Scientist: The target is a bacterial ToxN/AbiQ family toxin from a type III toxin-antitoxin system: MEKLNFYYVDFAYTNYLKNAEIEKRGVSRVPNMDYGVSRKRKFLCGVVLQVREMNYYVPVTSFKQQKPDNFLIQADNGQIVASLRFNYMFPVPKSALSLRSIDDEPDRAYRALLAQELRFCIKNQERIQYLAERTYKRVLLGKNPGLVANSCDFLLLEHKCQLWVTQNTDG

The starting nanobody, numbered sequentially along its chain, is: EVQLVESGGGQVETGGSLRLSCQASGSISGVLHYAWFRQRPGKEREFVATIIVGNGRTTYGSSVKGRFTISRDNAKSTVYLQMNSLKPEDTAVYYCYAATLKTESWGQGTQVTVSS

Predicted structure:
């Protein structure tokens, strides 16, 4: 399995997925990957799960409370600084991704923090991938209605991902 | 490995009904969902219906919603497609599909022909 890394995602793609969820459910759980309040562009961690030919990526968020379907990221000093929230993971084709290169981050303090976060994710890669798979199965099994309601619609988004690839590779 | 065998195809008049069956065998404990796809003459294979094993939740293609129903008998390891209000454009080879986390399996297909 490839080492985890951080990625930006094409906003046209995430909006396409959001629109599909809104059309079916009246609401979307696909995260807003725009810049946010901090003016730092939001990014994904992946690949956390591979489902057949599709790769899943998970948003790296500032949410720091432990939940059953998340993974808390520690800085080198042991402080909780971020989390991976697997109920918000979604499939992304390679054509909609670009590498979030830590070396290209101009803010020295933020660059150091990103490096710590990535190191921690790589160190815990097997655990992260286990938790991603567990969340996928929990959502599909549907025994927890609250989890289902608060998660991306994985099968819908897989279908939309496959359509996106077809529409954007045929011209 | 999962093996899928479809049955129940045949010829039926417009407005009629058919029920397709798909018997699943082999390593089926890992299957997360079953689906039906179809291939109409001269067309690419298209999605018809899905059923999730864990909670029975179903999803349908827009052209069949309201007319077709996917269901599953867990005890018999059988997936069904009830097709009502059939139209000539429903003429196709229908394929059963099963997916695990890592693999997918396809049946050999069963012909459905809807005559006017």
């Amino acid at each position: 399995m490839e080492k985890l890394n951080f990625y930006y995602v094409d906003f046209a793609y995430t909006n396409y997925l959001k629109n599909a969820e809104i059309e079916k459910r009246g609401v979307s759980r696909v995260p807003n990957m725009d810049y946010g309040v901090s003016r730092k562009r939001k990014f994904l961690c992946g690949v956390v799960l591979q489902v057949r030919e599709m790769n899943y990526y998970v948003p790296v968020t500032s949410f720091k409370q432990q939940k059953p379907d998340n993974f808390l990221i520690q800085a080198d000093n042991g402080q909780i600084v971020a989390s991976l929230r697997f109920n918000y993971m979604f499939p992304v084709p390679k054509s909609a991704l670009s590498l979030r290169s830590i070396d290209d981050e101009p803010d020295r303090a933020y660059r150091a923090l990103l490096a710590q976060e990535l190191r921690f994710c790589i160190k815990n890669q097997e655990r992260i991938q286990y938790l991603a798979e567990r969340t996928y199965k929990r959502v599909l099994l549907g025994k927890n209605p609250g989890l289902v309601a608060n998660s991306c619609d994985f099968l819908l988004l897989e279908h939309k991902c496959q359509l996106w690839v077809t529409q954007n590779t045929d011209g | 490995e999962v093996q899928l065998v479809e049955s129940g195809g045949g010829q039926v008049e417009t407005g009629g009904s058919l029920r397709l069956s798909c018997q699943a065998s082999g390593s089926i404990s890992g299957v997360l969902h079953y689906a039906w796809f179809r291939q109409r003459p001269g067309k690419e294979r298209e999605f018809v219906a899905t059923i999730i094993v864990g909670n029975g939740r179903t999803t349908y293609g827009s052209s069949v919603k309201g007319r077709f129903t996917i269901s599953r008998d867990n005890a018999k390891s059988t997936v069904y497609l009830q097709m009502n209000s059939l139209k000539p454009e429903d003429t196709a080879v229908y394929y059963c599909y099963a997916a695990t986390l890592k693999t997918e399996s396809w049946g050999q297909g069963t012909q459905v022909t809807v005559s006017s």

Colleague: All structures and changes in binding here are computed predictions, with no measurement to confirm them.

Scientist: What happens with G54S in the binder's CDR2 and A99W in CDR3?

Colleague: The variant scores below the starting design, which remains our template. Binder G54 grazes target L141, and A99 rests against target R52. The variant has no reliable pose, so crowding by the bulky tryptophan is only a guess.

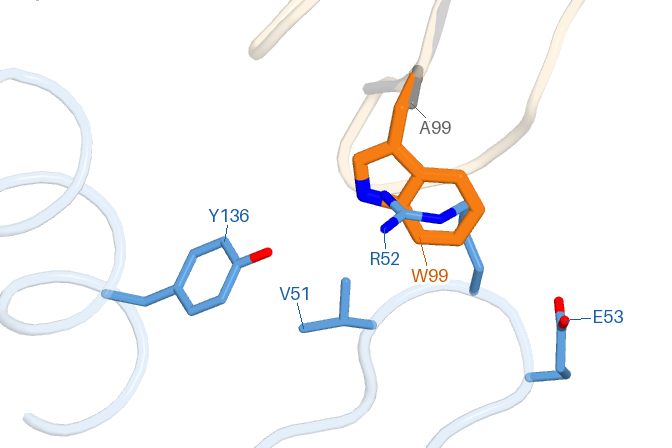
A99W laid onto the earlier pose near target R52 and Y136, with the old side chain gray, the new one orange and target residues blue. Each close-up shows one of several predicted models, with close polar atoms joined by dashes; only those that persist from model to model count as bonds in the text.

Scientist: And I52L in CDR2 with E104A in CDR3?

Colleague: That pair is predicted to be beneficial and becomes the template. Binder residue 52 keeps its contact with target L140 but loses L155, while alanine at 104 hardly reaches target R52, where glutamate packed. These reduced contacts don't explain the gain.

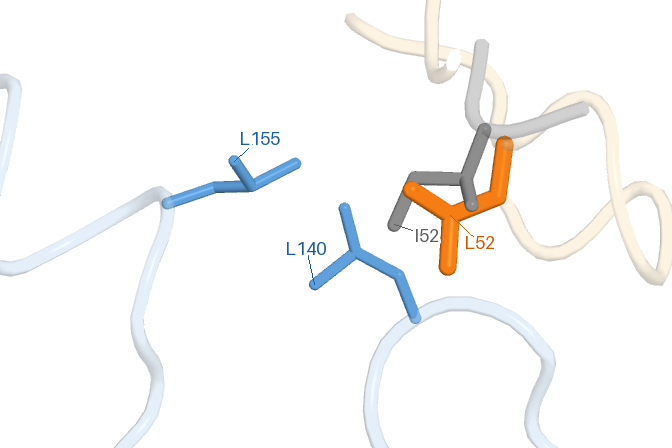
Binder I52L beside target L140 and L155.

Scientist: How about H33Y in CDR1 with L101E in CDR3?

Colleague: It is predicted to be very damaging. In the template, binder H33 lies against target L155, while L101 packs against target E133 and Y136 and shares a backbone hydrogen bond with R52. The new pose is uncertain, but glutamate would plausibly be repelled by E133.

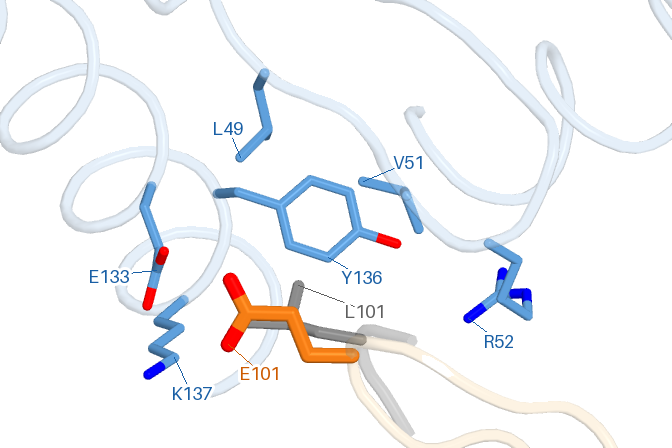
L101E laid onto the earlier pose near target R52, E133 and Y136.

Scientist: What about L32I in CDR1 and T59L in CDR2?

Colleague: The variant scores far below the template. Binder L32 sits against target L140, and T59 brushes target K24. Isoleucine branches closer to the backbone and leucine lacks threonine's hydroxyl, but without a dependable pose the cause stays open.

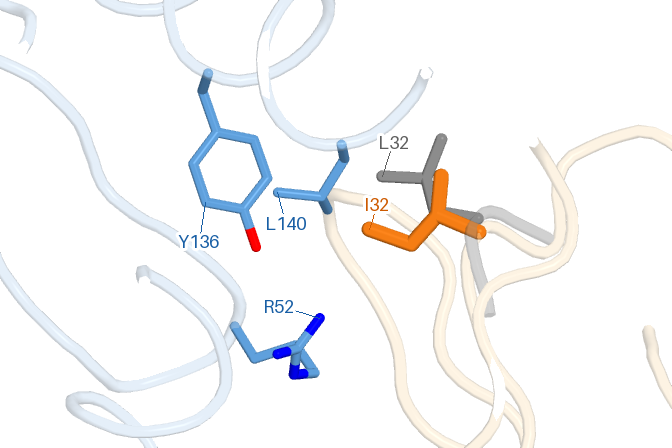
L32I near target R52, Y136 and L140.

Scientist: Suppose CDR3 takes A99G and T103R?

Colleague: That is predicted to improve binding, and both carry forward. Losing the methyl at binder 99 reduces packing against target R52 to a glancing touch, and residue 103 only skims R52 before and after. Glycine might let the loop settle more easily, though the contacts show no clear reason.

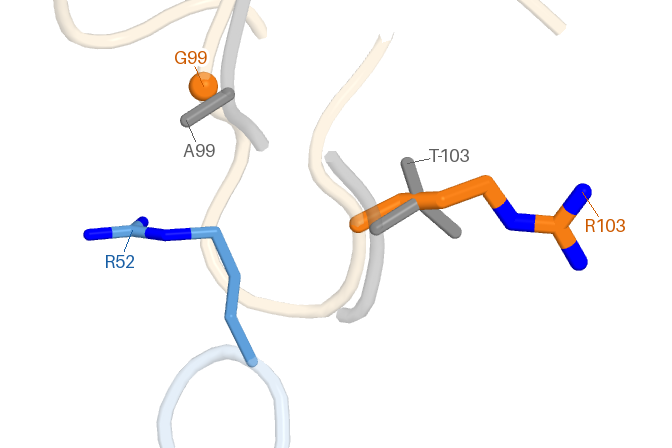
A99G and T103R beside target R52.

Scientist: And Y97A with T100Y in the same loop?

Colleague: Those are predicted to be strongly deleterious. Binder Y97 hydrogen-bonds to target R52, and T100 has a backbone hydrogen bond to it. The variant cannot be placed reliably. Alanine removes the tyrosine's bonding group, and a ring at 100 may distort the loop.

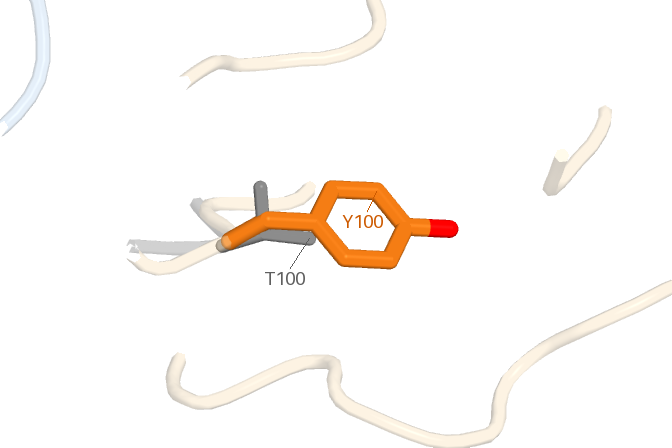
T100Y, with no target residue close enough to draw.

Scientist: What do G54Y and L101K do?

Colleague: They are predicted to impair binding severely. Binder G54 lightly touches target L140, L141 and K143, while L101 lies against target E133, Y136 and K137. No trustworthy pose emerges. Tyrosine may crowd CDR2, and lysine may bury a charge beside K137.

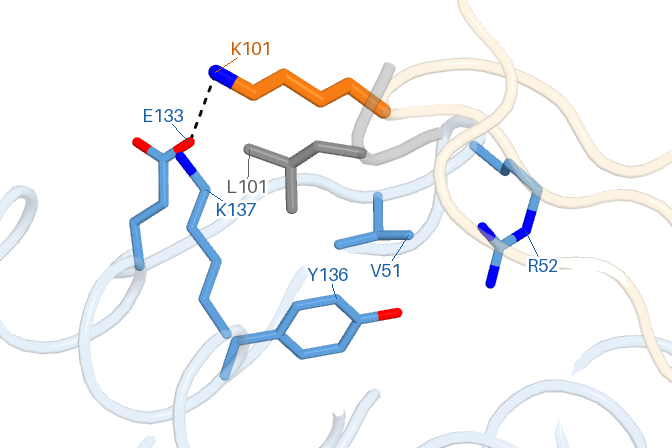
L101K near target R52, E133, Y136 and K137.

Scientist: How does the binder fare with L32R and L52K?

Colleague: It is far inferior by the score. Binder L32 contacts target Y136 and L140, and binder L52 grazes target L140 and L155. The new contacts are uncertain, but two positive charges probably suit this hydrophobic patch poorly.

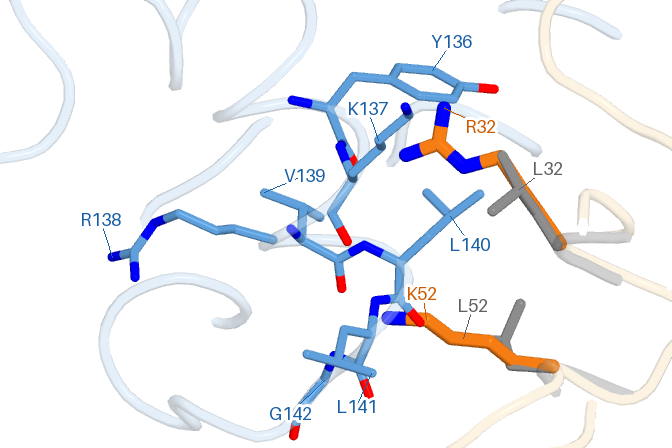
L32R and L52K laid onto the earlier pose near target Y136, L140 and L141.

Scientist: What about G54W with G99D?

Colleague: That variant scores far below the template. Both binder glycines make only light contact, 54 around target L141 and 99 with target R52. Aspartate might seem a partner for that arginine, yet no convincing pose results. Either position may need a small residue.

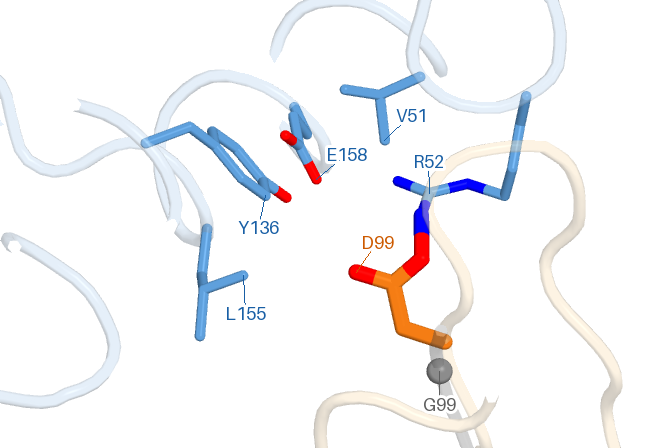
G99D near target R52, Y136, L155 and E158.

Scientist: And H33Y paired with L101F?

Colleague: It is predicted to be highly damaging. Larger rings replace binder H33, against target L155, and binder L101, against target E133, Y136 and K137, and the pose is unresolved. Crowding is plausible, but H33Y never appears alone, so the blame can't be divided.

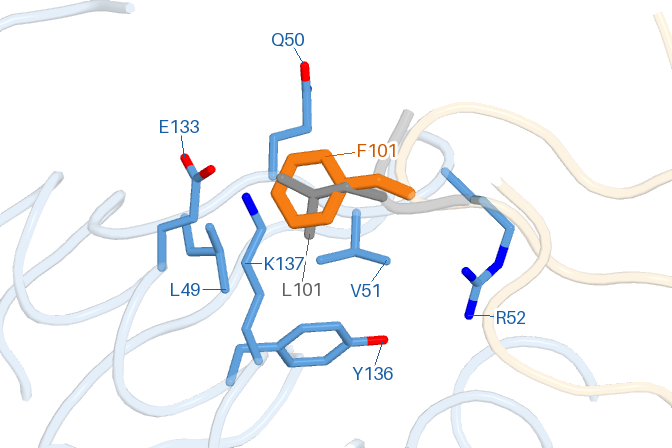
L101F near target R52, E133, Y136 and K137.

Scientist: What if the binder has L52M and L101I?

Colleague: The result is far inferior by the score. Methionine packs against target L155, which leucine only brushed. Binder I101 keeps the backbone bond with target R52 and contact with Y136 and K137, but loses E133. Leucine's shape may matter beyond its hydrophobicity, although methionine could contribute to the loss.

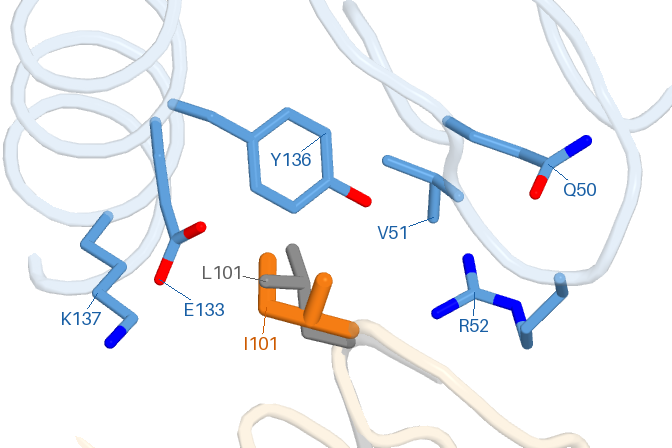
L101I beside target R52, E133, Y136 and K137.

Scientist: How about N55S in CDR2 with R103I in CDR3?

Colleague: This is predicted to be advantageous and becomes the template. Binder S55 retains asparagine's contact with target G142 and adds two hydrogen bonds to the backbone of target L141, one through its own backbone. Binder R57 gains a bond to the G142 backbone, while residue 103 still just skims target R52. The shorter serine may seat CDR2 more closely, but its effect isn't isolated.

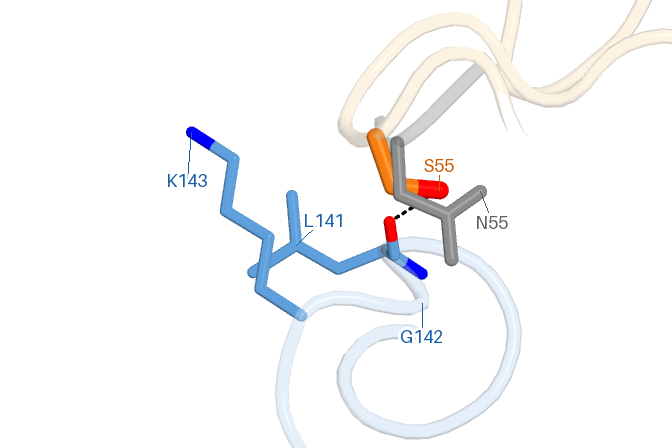
N55S beside target L141, G142 and K143.

Scientist: And S55F with I103F?

Colleague: That scores below the template. Binder F55 keeps the backbone-to-backbone bond and packs against target L141, G142 and K143, but serine's other hydrogen bond disappears. Binder 103 remains marginal to target R52. The added packing may not repay the lost bond.

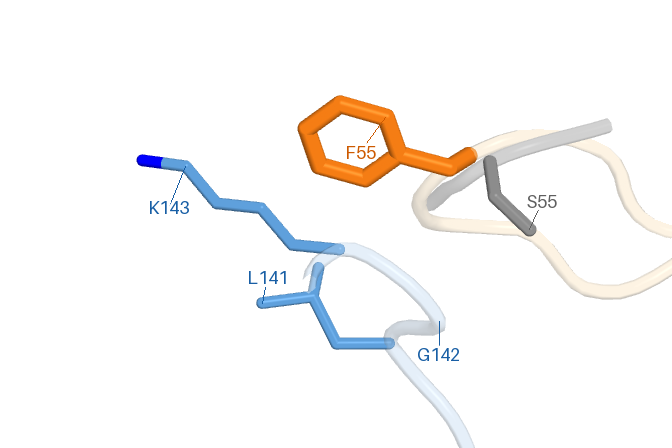
S55F beside target L141, G142 and K143.

Scientist: What follows from G54D and T59Y in CDR2?

Colleague: Binding is predicted to be greatly impaired. Binder G54 grazes target L141 and K143, and T59 now rests on target K24. The variant has no dependable pose. Perhaps the loop needs glycine's flexibility, or tyrosine is too large at 59.

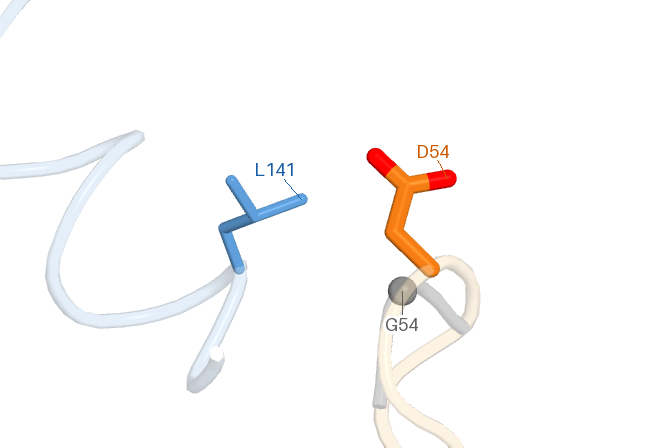
G54D near target L141.

Scientist: What about binder L52I with A104Y?

Colleague: The pair is predicted to be strongly deleterious. Isoleucine still contacts target L140, and tyrosine gains packing against target R52. However, binder L32 loses target Y136, and binder S55 trades its backbone-to-backbone bond with target L141 and its G142 contact for packing against L141. The binder may shift at the expense of contacts elsewhere.

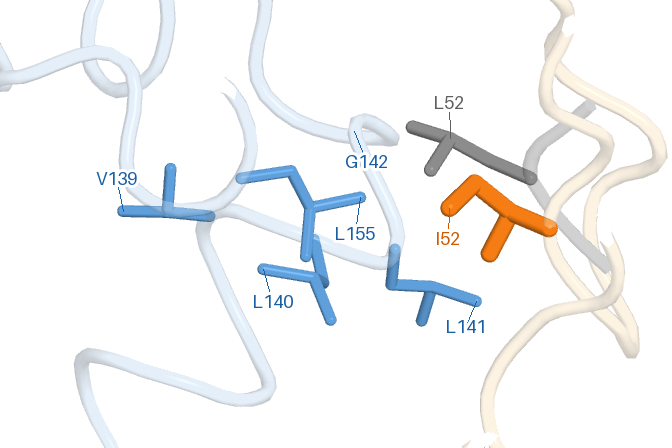
Binder L52I near target L140, L141 and L155.

Scientist: And Y97R with L101T?

Colleague: It scores far below the template. The mutations replace binder Y97, which bonds to target R52, and binder L101, which covers target E133 and Y136. With no reliable pose, I can only infer that arginine repels R52 or that threonine is too short and polar.

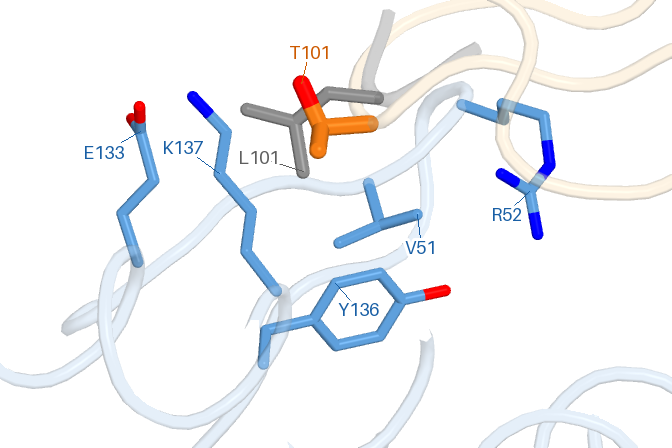
L101T laid onto the earlier pose near target R52, E133 and Y136.

Scientist: How do R57Y and T59W in CDR2 fare?

Colleague: They are predicted to be very damaging. Both rings lie against target K24, and tryptophan also reaches target L156. But binder 57 loses its bond to the target G142 backbone, and binder S55 loses one to L141. Those bonds seem worth more than the added aromatic contact.

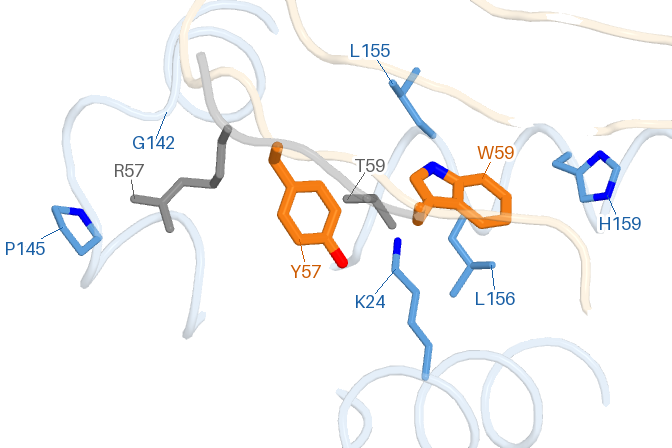
T59W and R57Y near target K24, G142 and L156.

Scientist: And G54N with R57K?

Colleague: That variant is far inferior by the score. Binder N54 packs more closely against target L141, but lysine loses arginine's bond to target G142 and merely brushes V148. Binder L32 also loses target Y136. Positive charge alone may not replace arginine's reach and bonding geometry.

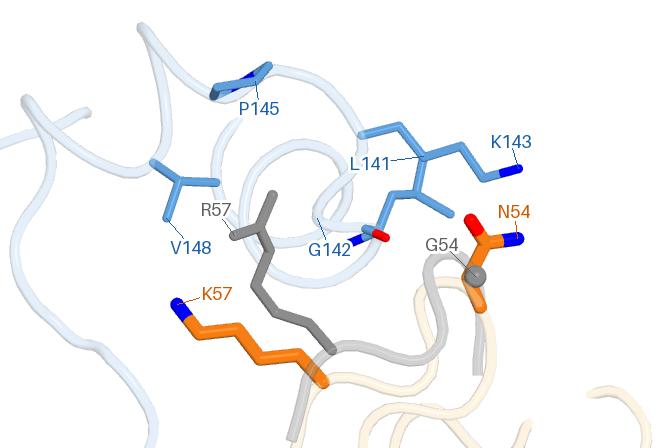
G54N and R57K near target L141, G142 and V148.

Scientist: Which design is best overall?

Colleague: The one carrying I52L, N55S, A99G, T103I and E104A. It scores far above the start and has a confidently predicted interface: EVQLVESGGGQVETGGSLRLSCQASGSISGVLHYAWFRQRPGKEREFVATILVGSGRTTYGSSVKGRFTISRDNAKSTVYLQMNSLKPEDTAVYYCYAGTLKIASWGQGTQVTVSS

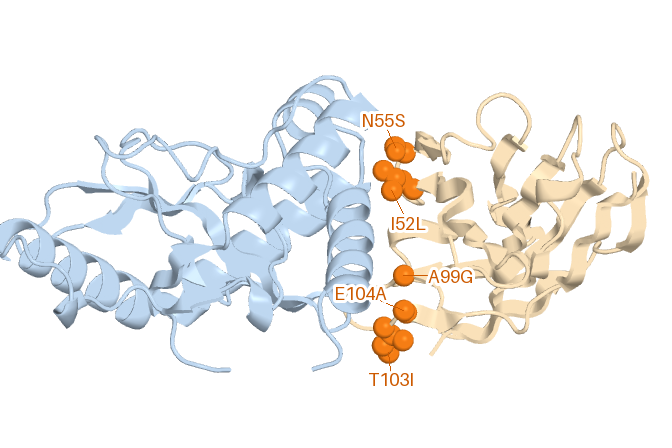
The final complex, with the target pale blue, the binder pale orange and side chains that differ from the start as orange spheres.

Scientist: So what does this target want from a binder?

Colleague: The predictions favor leucines at binder 32, 52 and 101, against the target helix bearing E133, Y136 and L140. Hydrogen bonds flank that patch. Binder Y97 and the backbone at 100 and 101 hold target R52, while a small serine at 55 and arginine at 57 engage the target backbone at L141 and G142. Binder H33, framework F47 and T59 add packing against target L155, H159 and K24, respectively.

Because the mutations come in pairs, single-position preferences are inferences. Still, the predictions favor keeping binder 54, 99 and 104 small. They argue against charging or reshaping the three leucines, enlarging 33 or 59, and trading hydrogen bonds for aromatic bulk.